Mutating a nanobody against a DUF4258 domain-containing protein

The target is an archaeal DUF4258 domain-containing protein, possibly just one domain of it: MLIDKIKEQILLNNYIITFHAHRRMDERGISTEDLVNLILDGSIIEDYPDSRPCPSALIAGRAGWRYCHAVVALCENHLRIITVYWPEDGEWKDNMTRRMN

The starting binder is a nanobody of 124 residues: EVQLVESGGGVVQPGRSLRLSCAASGFTFSDSTIHWVRQAPGKGLEWIGYILLGEIIRYNPSLKSLVTISRDDSTNTLYLQMNSLRAEDTAIYYCAKTKNEDSLSPSISYLDYWGKGTLVTVSS

Folding the sequences together gives this model.
């Protein structure tokens, strides 16, 4: 999956925030502007090309001064925002590398 | 109280298909990631796949061509469709979930809630 295709969907305003993602953004204080910014400056840190129904990825990028993670699915005609969260140090090294157990 | 109850196991002939069910209660189904895991006799646990937050399905690459995960939100039920069954598919099949709703890991060691399992025996 190419990050540039994901960024293109954001720039075209061609994305859907799922009900789950919207609720998590509200609970976590993550605005739509934060989401857009994290993706436009972000990178794919985990790639799931075999996921169904659409390929999906974990994106890490900055929302203001904090790193933020978004799980997205890149469908043929749109991007879906599945969830958005602030990475926790217990699970992530430098907000980018999933820690081993 | 989180509950997961598997059903649909039994004895089947090789080459046949079988659909397992996982009835879920005590949590918001669409806000959860639910896994299928199996354990063959004398073997360790093997991750089959999950449905992430009701949106994304991932499979163990070695089982991808043999299984299909689906769900019915109206009945809070997760399904595992298995096709072209072989003797090595004989196992106890479990559904399981983690407390951490945003976990993307296929690691079995993070699964906090387990069903009792349903036995599938593939035999001539």
């Amino acid at each position: 999956m190419l990050i540039d295709k994901i960024k293109e969907q954001i720039l075209l305003n061609n994305y859907i925030i799922t009900f789950h993602a919207h609720r998590r953004m509200d609970e976590r204080g993550i605005s739509t502007e934060d989401l857009v910014n994290l993706i436009l400056d972000g990178s794919i840190i985990e790639d799931y090309p075999d996921s169904r129904p659409c390929p999906s990825a974990l994106i890490a990028g900055r929302a203001g001064w904090r790193y933020c993670h978004a799980v997205v699915a890149l469908c043929e005609n749109h991007l879906r925002i599945i969830t958005v969260y602030w990475p926790e140090d217990g699970e992530w090294k430098d907000n980018m590398t999933r820690r081993m157990n | 109280e989180v509950q997961l109850v598997e059903s649909g196991g039994g004895v089947v002939q090789p080459g046949r298909s079988l659909r397992l069910s996982c009835a879920a209660s005590g949590f918001t189904f669409s806000d959860s990631t639910i896994h299928w895991v199996r354990q063959a006799p004398g073997k360790g646990l093997e991750w089959i796949g999950y449905i992430l937050l009701g949106e994304i399905i991932r499979y163990n690459p070695s089982l991808k061509s043999l299984v299909t995960i689906s769900r019915d939100d109206s009945t809070n039920t997760l399904y595992l469709q298995m096709n072209s069954l072989r003797a090595e598919d004989t196992a106890i099949y479990y559904c399981a979930k983690t407390k951490n709703e945003d976990s993307l890991s296929p690691s079995i060691s993070y699964l906090d809630y387990w069903g009792k399992g349903t036995l599938v025996t593939v035999s001539s």

Every structure and change in binding described here is a computed prediction, not a measurement. Residues are numbered sequentially along each chain, not by an antibody scheme.

The binder's CDR2 loop lies against the target's strands, with Leu53, Glu55 and Ile56 gathered around target Ile82, while Ile57 makes a backbone hydrogen bond with target Arg52. In CDR3, Leu104 rests on target Leu58 and Val71. The binder's acidic Asp31, Glu55, Glu101 and Asp102 form salt bridges with target Arg23, Arg80, Arg24 and Arg28, respectively, and its framework Lys64 pairs with target Asp50. Each step mutates the baseline, meaning the best design so far.

Step 1. Binder Ser109, in CDR3, grazes target Asn101 and is mutated to Thr. The variant's predicted grip on the target loosens, so the baseline stays. Thr109 makes the same faint contact, and binder Asp31 no longer rests against target His20. These contacts do not explain why an added methyl group should matter.

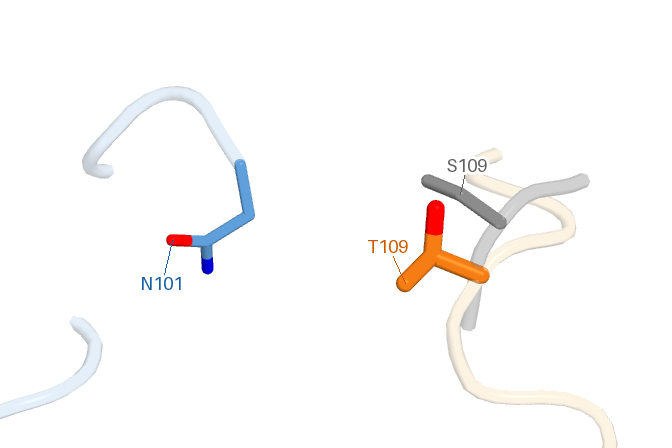
Ser109 to Thr beside target Asn101, with the old side chain in gray, the new one in orange and the target in blue. Here and below, any dashes link polar atoms that lie close in one sampled model; a bond that most other predictions lack is treated as absent in the text.

Step 2. The mutation is Ile57 to Asp, in CDR2, where the binder's backbone bonds to that of target Arg52. With this change, predicted binding suffers, and Ile57 is kept. The backbone bond survives and contacts with Arg52 grow, but binder Ile56 leaves target Ser56. Aspartate may support an extended backbone less well than the beta-branched isoleucine.

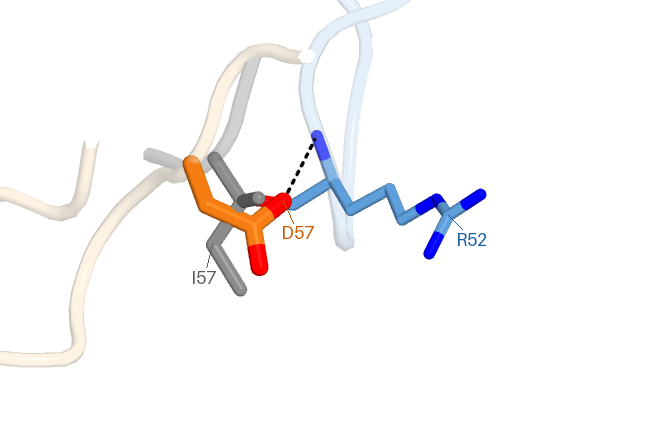
Ile57 to Asp, shown with target Arg52.

Step 3. The binder takes Asp31 to Tyr and Ser109 to Phe together. Asp31, in CDR1, bonds to target His20 and Arg23, while Ser109 skims target Asn101. The prediction flags this pair as probably far looser than the baseline, and it is dropped. The variant cannot be placed reliably on the target, so there are no contacts to interpret, and neither mutation can be blamed alone.

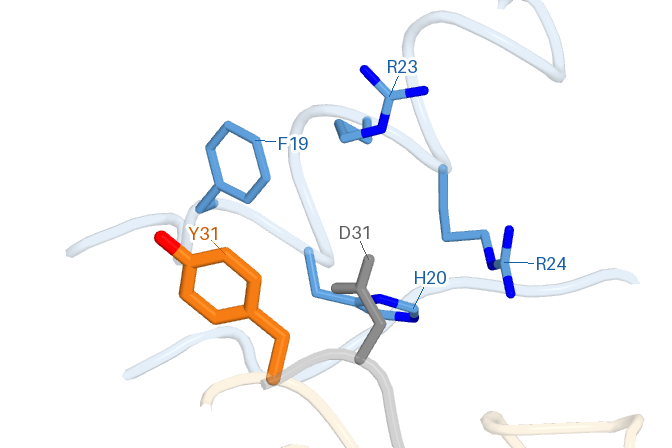
Asp31 to Tyr, shown with target Phe19, His20, Arg23 and Arg24.

Step 4. Ser109 to Ala removes the hydroxyl from the binder residue that brushes target Asn101. The computed change in binding is a decrease, and serine remains. Ala109 has no stable contact with the target. Both a larger and a smaller side chain have now fared worse, which may reflect loop shape, though the contacts offer little explanation.

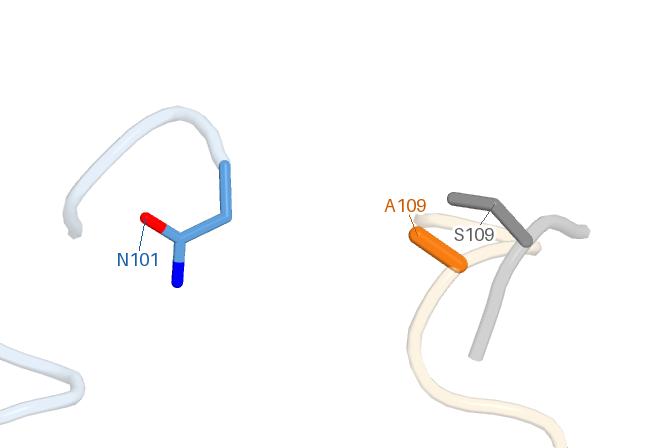
Ser109 to Ala, shown with target Asn101.

Step 5. Asp31 to Tyr is paired with Glu101 to Asp. Both binder residues face a target helix, Asp31 engaging its His20 and Arg23, and Glu101 its Arg24. In the modelled complex, the variant binds less favorably than the baseline and is set aside. Tyr31 leans on target Phe19 instead, and the shorter Asp101 hardly reaches Arg24. Lost charge pairing is a plausible cause, but each mutation's share is unknown.

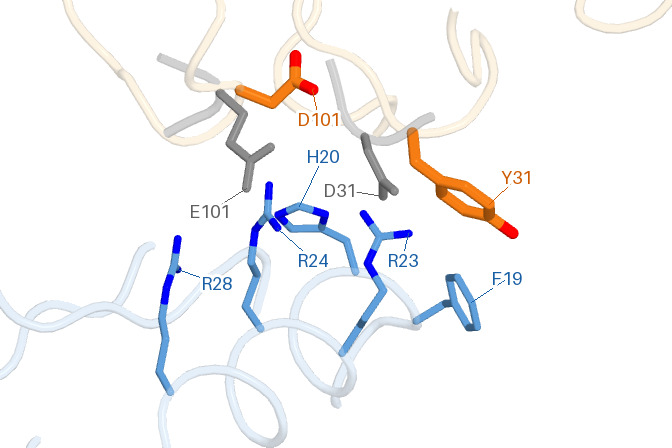
Asp31 to Tyr and Glu101 to Asp, with target Phe19, His20, Arg23, Arg24 and Arg28.

Step 6. Glu55 to Trp replaces a CDR2 residue that lies against target Thr18 and Ile82 and pairs with target Arg80. The modelled grip loosens, and Glu55 stays. The binder shifts as Trp55 spreads over target Pro53, Cys54, Ala73, Cys75, Arg80 and Ile82, and binder Leu53 loses target Ile82 and Thr83. The broader contact apparently fails to repay the lost salt bridge and disturbed packing.

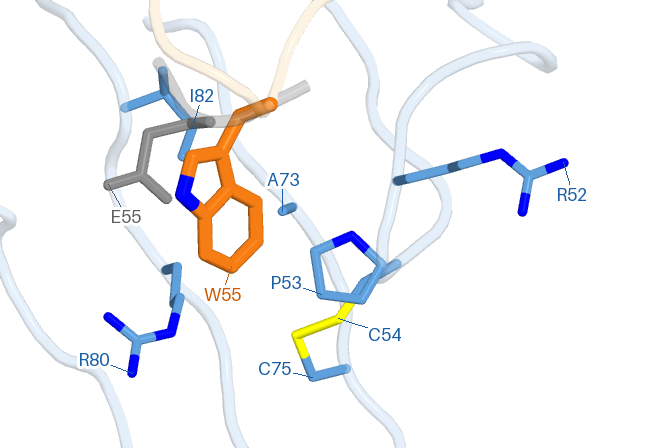
Glu55 to Trp among target Arg52, Pro53, Cys54, Ala73, Cys75, Arg80 and Ile82.

Step 7. The binder takes Ile56 to Val and Tyr110 to Asp. Ile56 sits against target Ser56 and Ile82, while Tyr110, in CDR3, just reaches target Asn101. For this pair, predicted binding improves, and both mutations enter the baseline. Val56 keeps the same partners with one carbon fewer, Asp110 has no lasting contact, and binder Asp31 lets go of target His20. The contacts do not explain the gain or show which mutation supplies it.

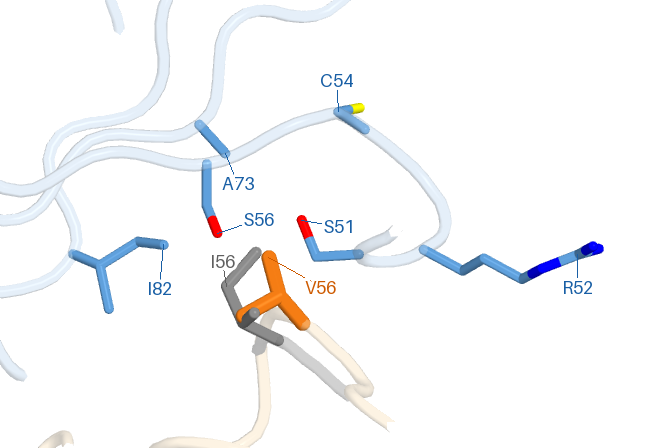
Ile56 to Val, with target Ser51, Arg52, Cys54, Ser56, Ala73 and Ile82.

Step 8. Tyr59 to Phe takes the hydroxyl off a CDR2 ring that lightly touches target Arg52. Predicted binding is probably indistinguishable from the baseline, which keeps Tyr59. Phe59 touches Arg52 just as lightly, while binder Leu104 gains target Tyr85 and binder Arg58 loses target Ser51. The hydroxyl seems to contribute little.

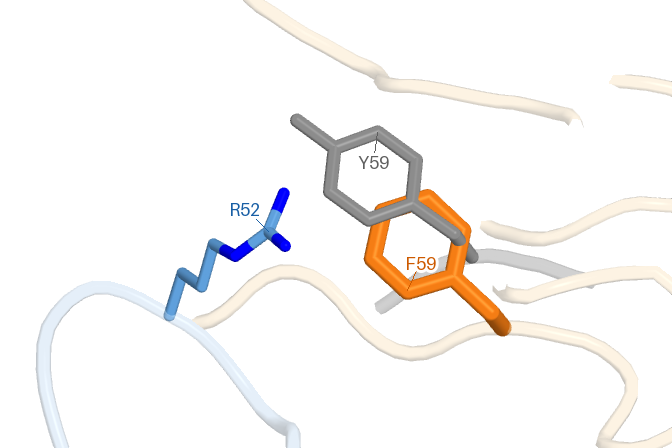
Tyr59 to Phe beside target Arg52.

Step 9. Leu52 to Trp enlarges a CDR2 residue that only grazes target Val71. Computed binding shows a large decrease, and the mutation is discarded. Trp52 presses against target Val71, Ile82 and Thr83, and the salt bridge to target Asp50 passes from binder Lys64 to binder Arg58. The double ring may be too bulky to fit without disturbing its surroundings.

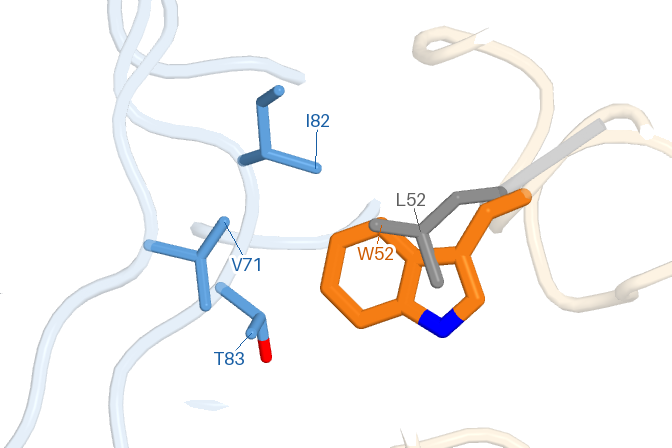
Leu52 to Trp, with target Val71, Ile82 and Thr83.

Step 10. Glu55 to Ala trims the binder side chain that meets target Thr18, Arg80 and Ile82. The predicted grip loosens sharply, so the baseline holds. Ala55 retains only Ile82. Since both a large and a small neutral replacement lose ground, the salt bridge to target Arg80 is probably an important part of glutamate's contribution.

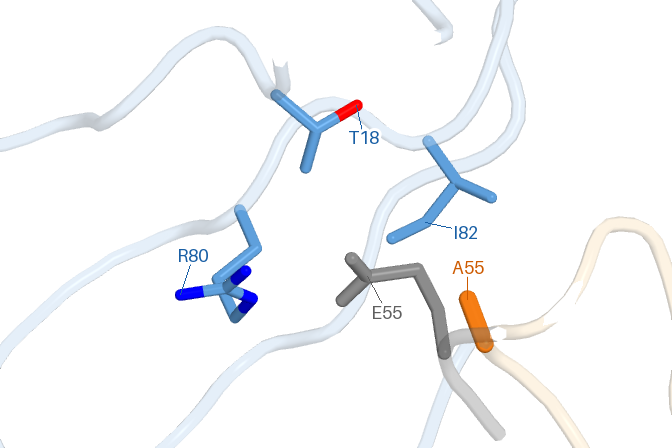
Glu55 to Ala, with target Thr18, Arg80 and Ile82.

Step 11. Leu104 to Ile moves the branch point of the CDR3 side chain resting on target Leu58 and Val71. Here, modelled binding improves, and Ile104 joins the baseline. It keeps those partners and adds target Tyr85. Binder Pro106 now meets target Tyr48 and binder Arg58 bonds to target Ser56, although binder Asp102 loses hydrogen bonds to target His20 and Thr83. With size unchanged, a better fit to this hydrophobic patch is the likely reason.

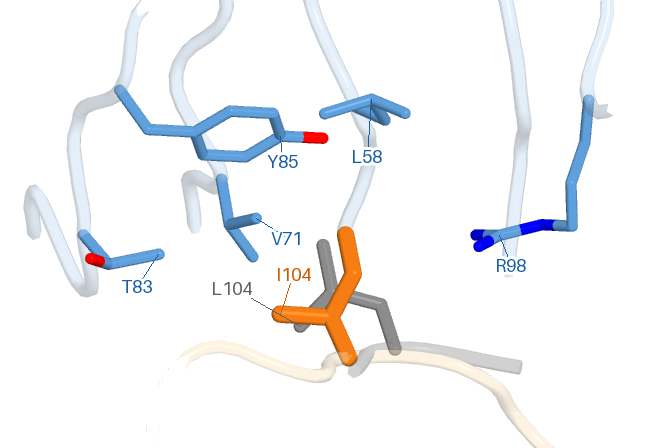
Leu104 to Ile, with target Leu58, Val71, Thr83, Tyr85 and Arg98.

Step 12. Ser109 to Gly removes a binder side chain that now has no regular target contact. The variant is flagged as probably level with the baseline in predicted binding and is not adopted. Gly109 skims target Asn101, and binder Glu101 regains its salt bridge with target Arg24. Why glycine is tolerated when alanine was not is unclear, and the baseline has changed in between.

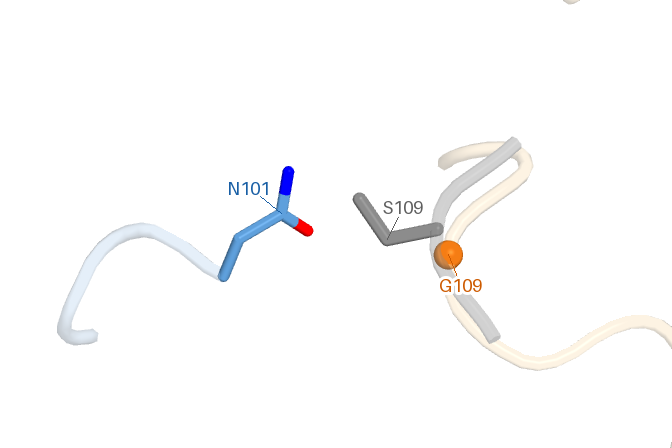
Ser109 to Gly beside target Asn101.

Step 13. Gly54 to Trp adds bulk at a CDR2 position with no settled target contact. The computation finds essentially no change in binding, and Gly54 stays. Trp54 finds no partner either. Binder Asp31 gains contacts with target His20 and Arg23, while binder Val56, Arg58 and Pro106 lose some of theirs. The ring probably points away from the interface.

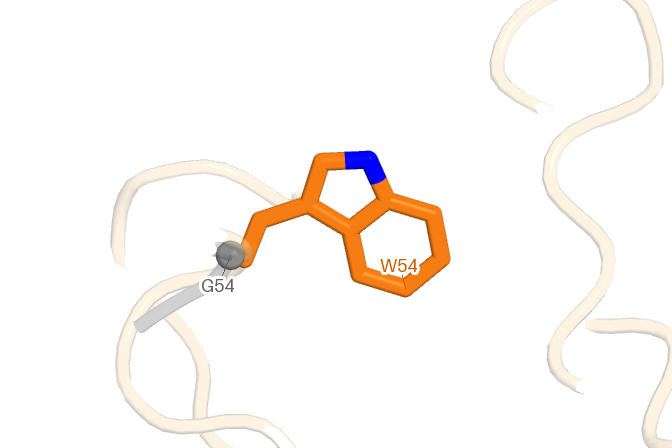
Gly54 to Trp, with no target residue near enough to draw.

Step 14. Val56 to Ile restores the binder's original residue at a position touching target Ser56 and Ile82. In the computed complex, the variant binds about as favorably as the baseline, so Val56 remains. Ile56 makes only glancing contacts, including target Ser56, Val71 and Ala73. Either side chain appears acceptable, which hints that Asp110 mattered in step 7, although that mutation has not been tested alone.

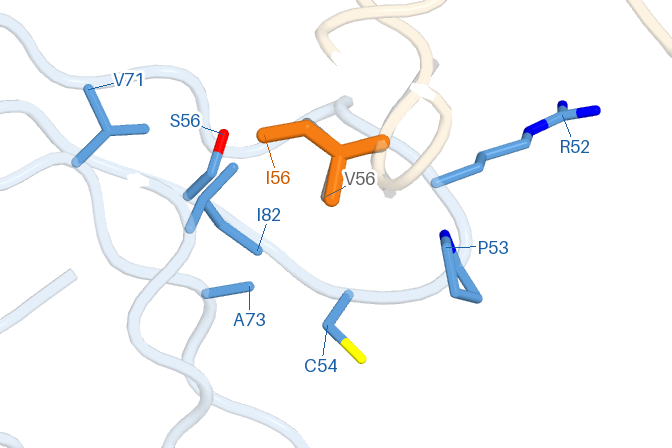
Val56 to Ile, with target Arg52, Pro53, Cys54, Ser56, Val71, Ala73 and Ile82.

Step 15. The binder takes Glu55 to Tyr and Ile57 to Thr, at its salt bridge to target Arg80 and its backbone bond to target Arg52. The expected grip becomes much looser, and neither mutation is kept. Thr57 preserves the backbone bond. Tyr55 lies against target Pro53, Arg80 and Ile82, offering Arg80 a hydrogen bond but no charge. This fits a need for an acid at position 55, though Thr57 may share the blame.

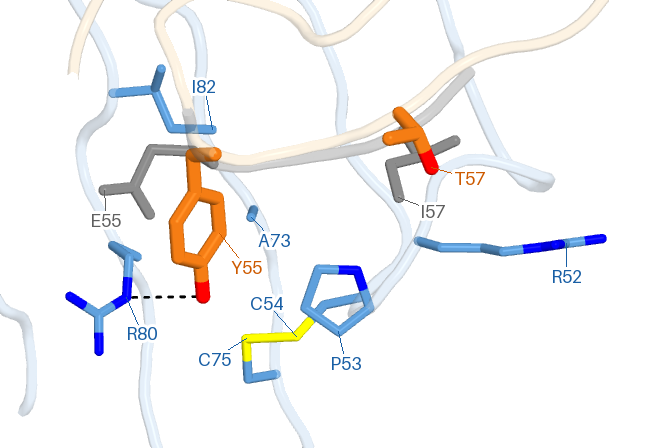
Glu55 to Tyr and Ile57 to Thr, with target residues including Arg52, Pro53, Arg80 and Ile82.

Step 16. Ser105 to Val alters a CDR3 residue in faint contact with target Arg98. With this mutation, computed binding suffers, and serine is retained. Val105 sits more closely against Arg98, but binder Arg58, Lys64 and Pro106 lose contacts with target Ser56, Asp50 and Tyr48, respectively. The branched side chain may nudge the loop, trading a local gain for wider losses.

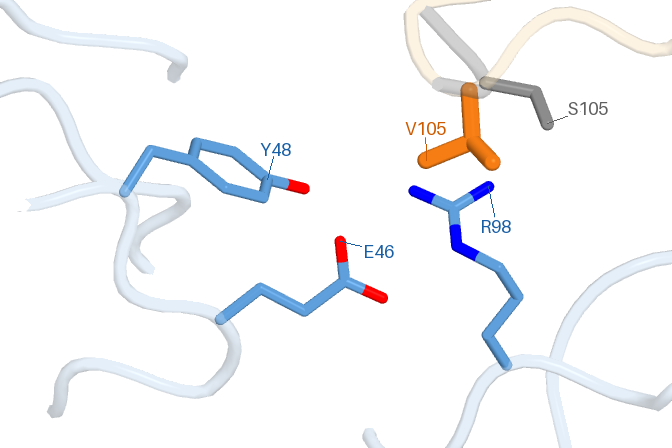
Ser105 to Val, with target Glu46, Tyr48 and Arg98.

Step 17. Val56 to Ile and Ile104 to Leu restore two starting residues. Binder Val56 touches target Ser56 and Ile82, and binder Ile104 covers target Leu58, Val71 and Tyr85. As modelled, the variant binds less favorably than the baseline, which stands. Ile56 keeps its partners and adds target Ala73, but Leu104 only brushes its patch. Because Val56 to Ile alone was neutral, the loss probably comes from position 104.

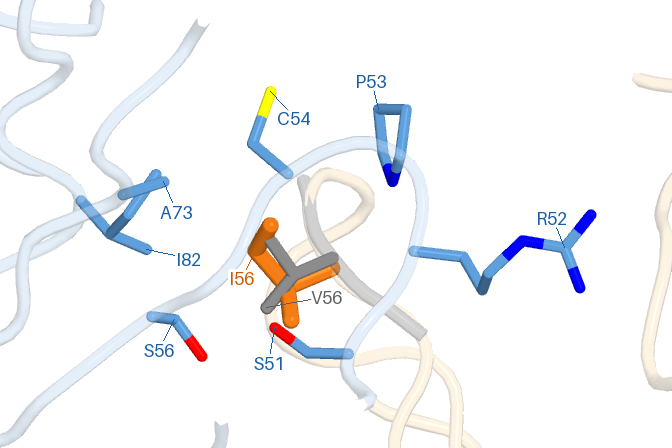
Val56 to Ile, with target Ser51, Arg52, Pro53, Cys54, Ser56, Ala73 and Ile82.

Step 18. Arg58 to Lys changes a CDR2 residue that lies against target Tyr48 and hydrogen-bonds to target Ser56. The prediction marks it as probably far looser than the baseline, and Arg58 stays. Lys58 keeps Tyr48 but loses the hydrogen bond, and binder Pro106 also leaves Tyr48. Positive charge alone seems insufficient, and arginine's reach and flat guanidinium group may be what this site favors.

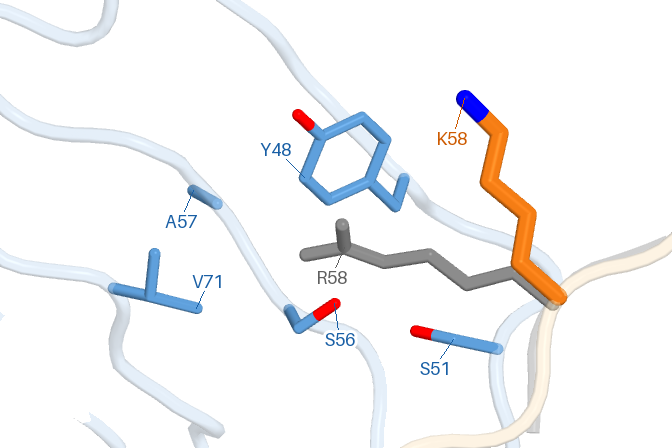
Arg58 to Lys, with target Tyr48, Ser51, Ser56, Ala57 and Val71.

Step 19. Leu52 to Phe puts a ring at the binder position that skims target Val71. The predicted change in binding is an increase, and Phe52 enters the baseline. It settles against target Val71 and Ile82, while binder Val56 and Arg58 trade contacts with target Ser56 for target Ser51. A single ring plausibly fills space that leucine leaves open and tryptophan overfills, though tryptophan was tried on an earlier baseline.

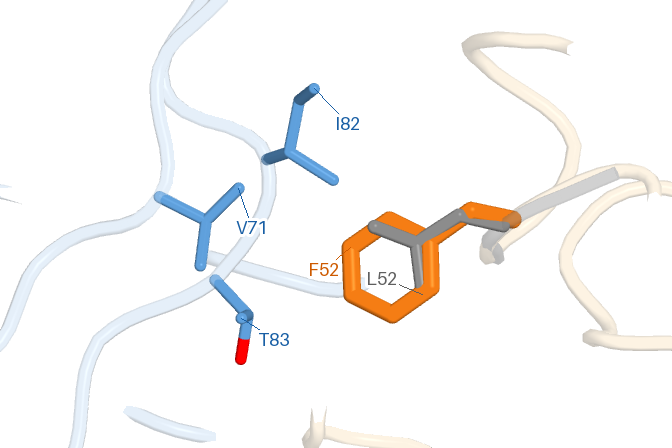
Leu52 to Phe, with target Val71, Ile82 and Thr83.

The best design carries Leu52 to Phe, Ile56 to Val, Leu104 to Ile and Tyr110 to Asp. It is predicted to bind far better than the start, and its interface is modelled with confidence.

Its sequence is: EVQLVESGGGVVQPGRSLRLSCAASGFTFSDSTIHWVRQAPGKGLEWIGYIFLGEVIRYNPSLKSLVTISRDDSTNTLYLQMNSLRAEDTAIYYCAKTKNEDSISPSISDLDYWGKGTLVTVSS

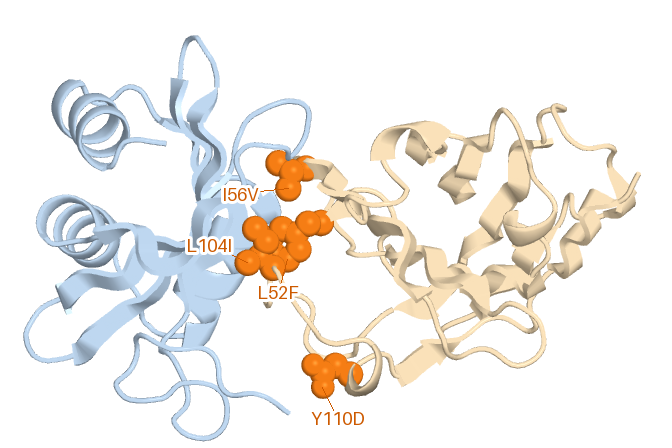
The whole final complex, with the target in pale blue, the binder in pale orange and the side chains that differ from the start as orange spheres.

For this target, the predictions favor well-fitted hydrophobic side chains against its strands. Binder position 52 does best with phenylalanine, which meets target Val71 and Ile82 alongside binder Leu53. Position 104 prefers isoleucine to leucine, finishing against target Tyr48 and Val71, and position 56 accepts valine or isoleucine.

Around that core, the predictions favor binder Glu55 for its pairing with target Arg80, binder Arg58 against target Tyr48, and binder Ile57 over aspartate at the backbone bond to target Arg52. The final model also sets binder Asp31 and Asp102 against the helix bearing target Arg23, Arg24 and Arg28, and binder Lys64 against target Asp50, although no step isolates their contributions.

The binder changes to avoid, by these predictions, are removing the acid at 55, lysine at 58, tryptophan at 52, valine at 105, and threonine or alanine at 109. Both variants with tyrosine at 31 also fare worse. Extra contact is a poor guide by itself: it seems to help when the side chain fits the available space and leaves the charge pairs in place.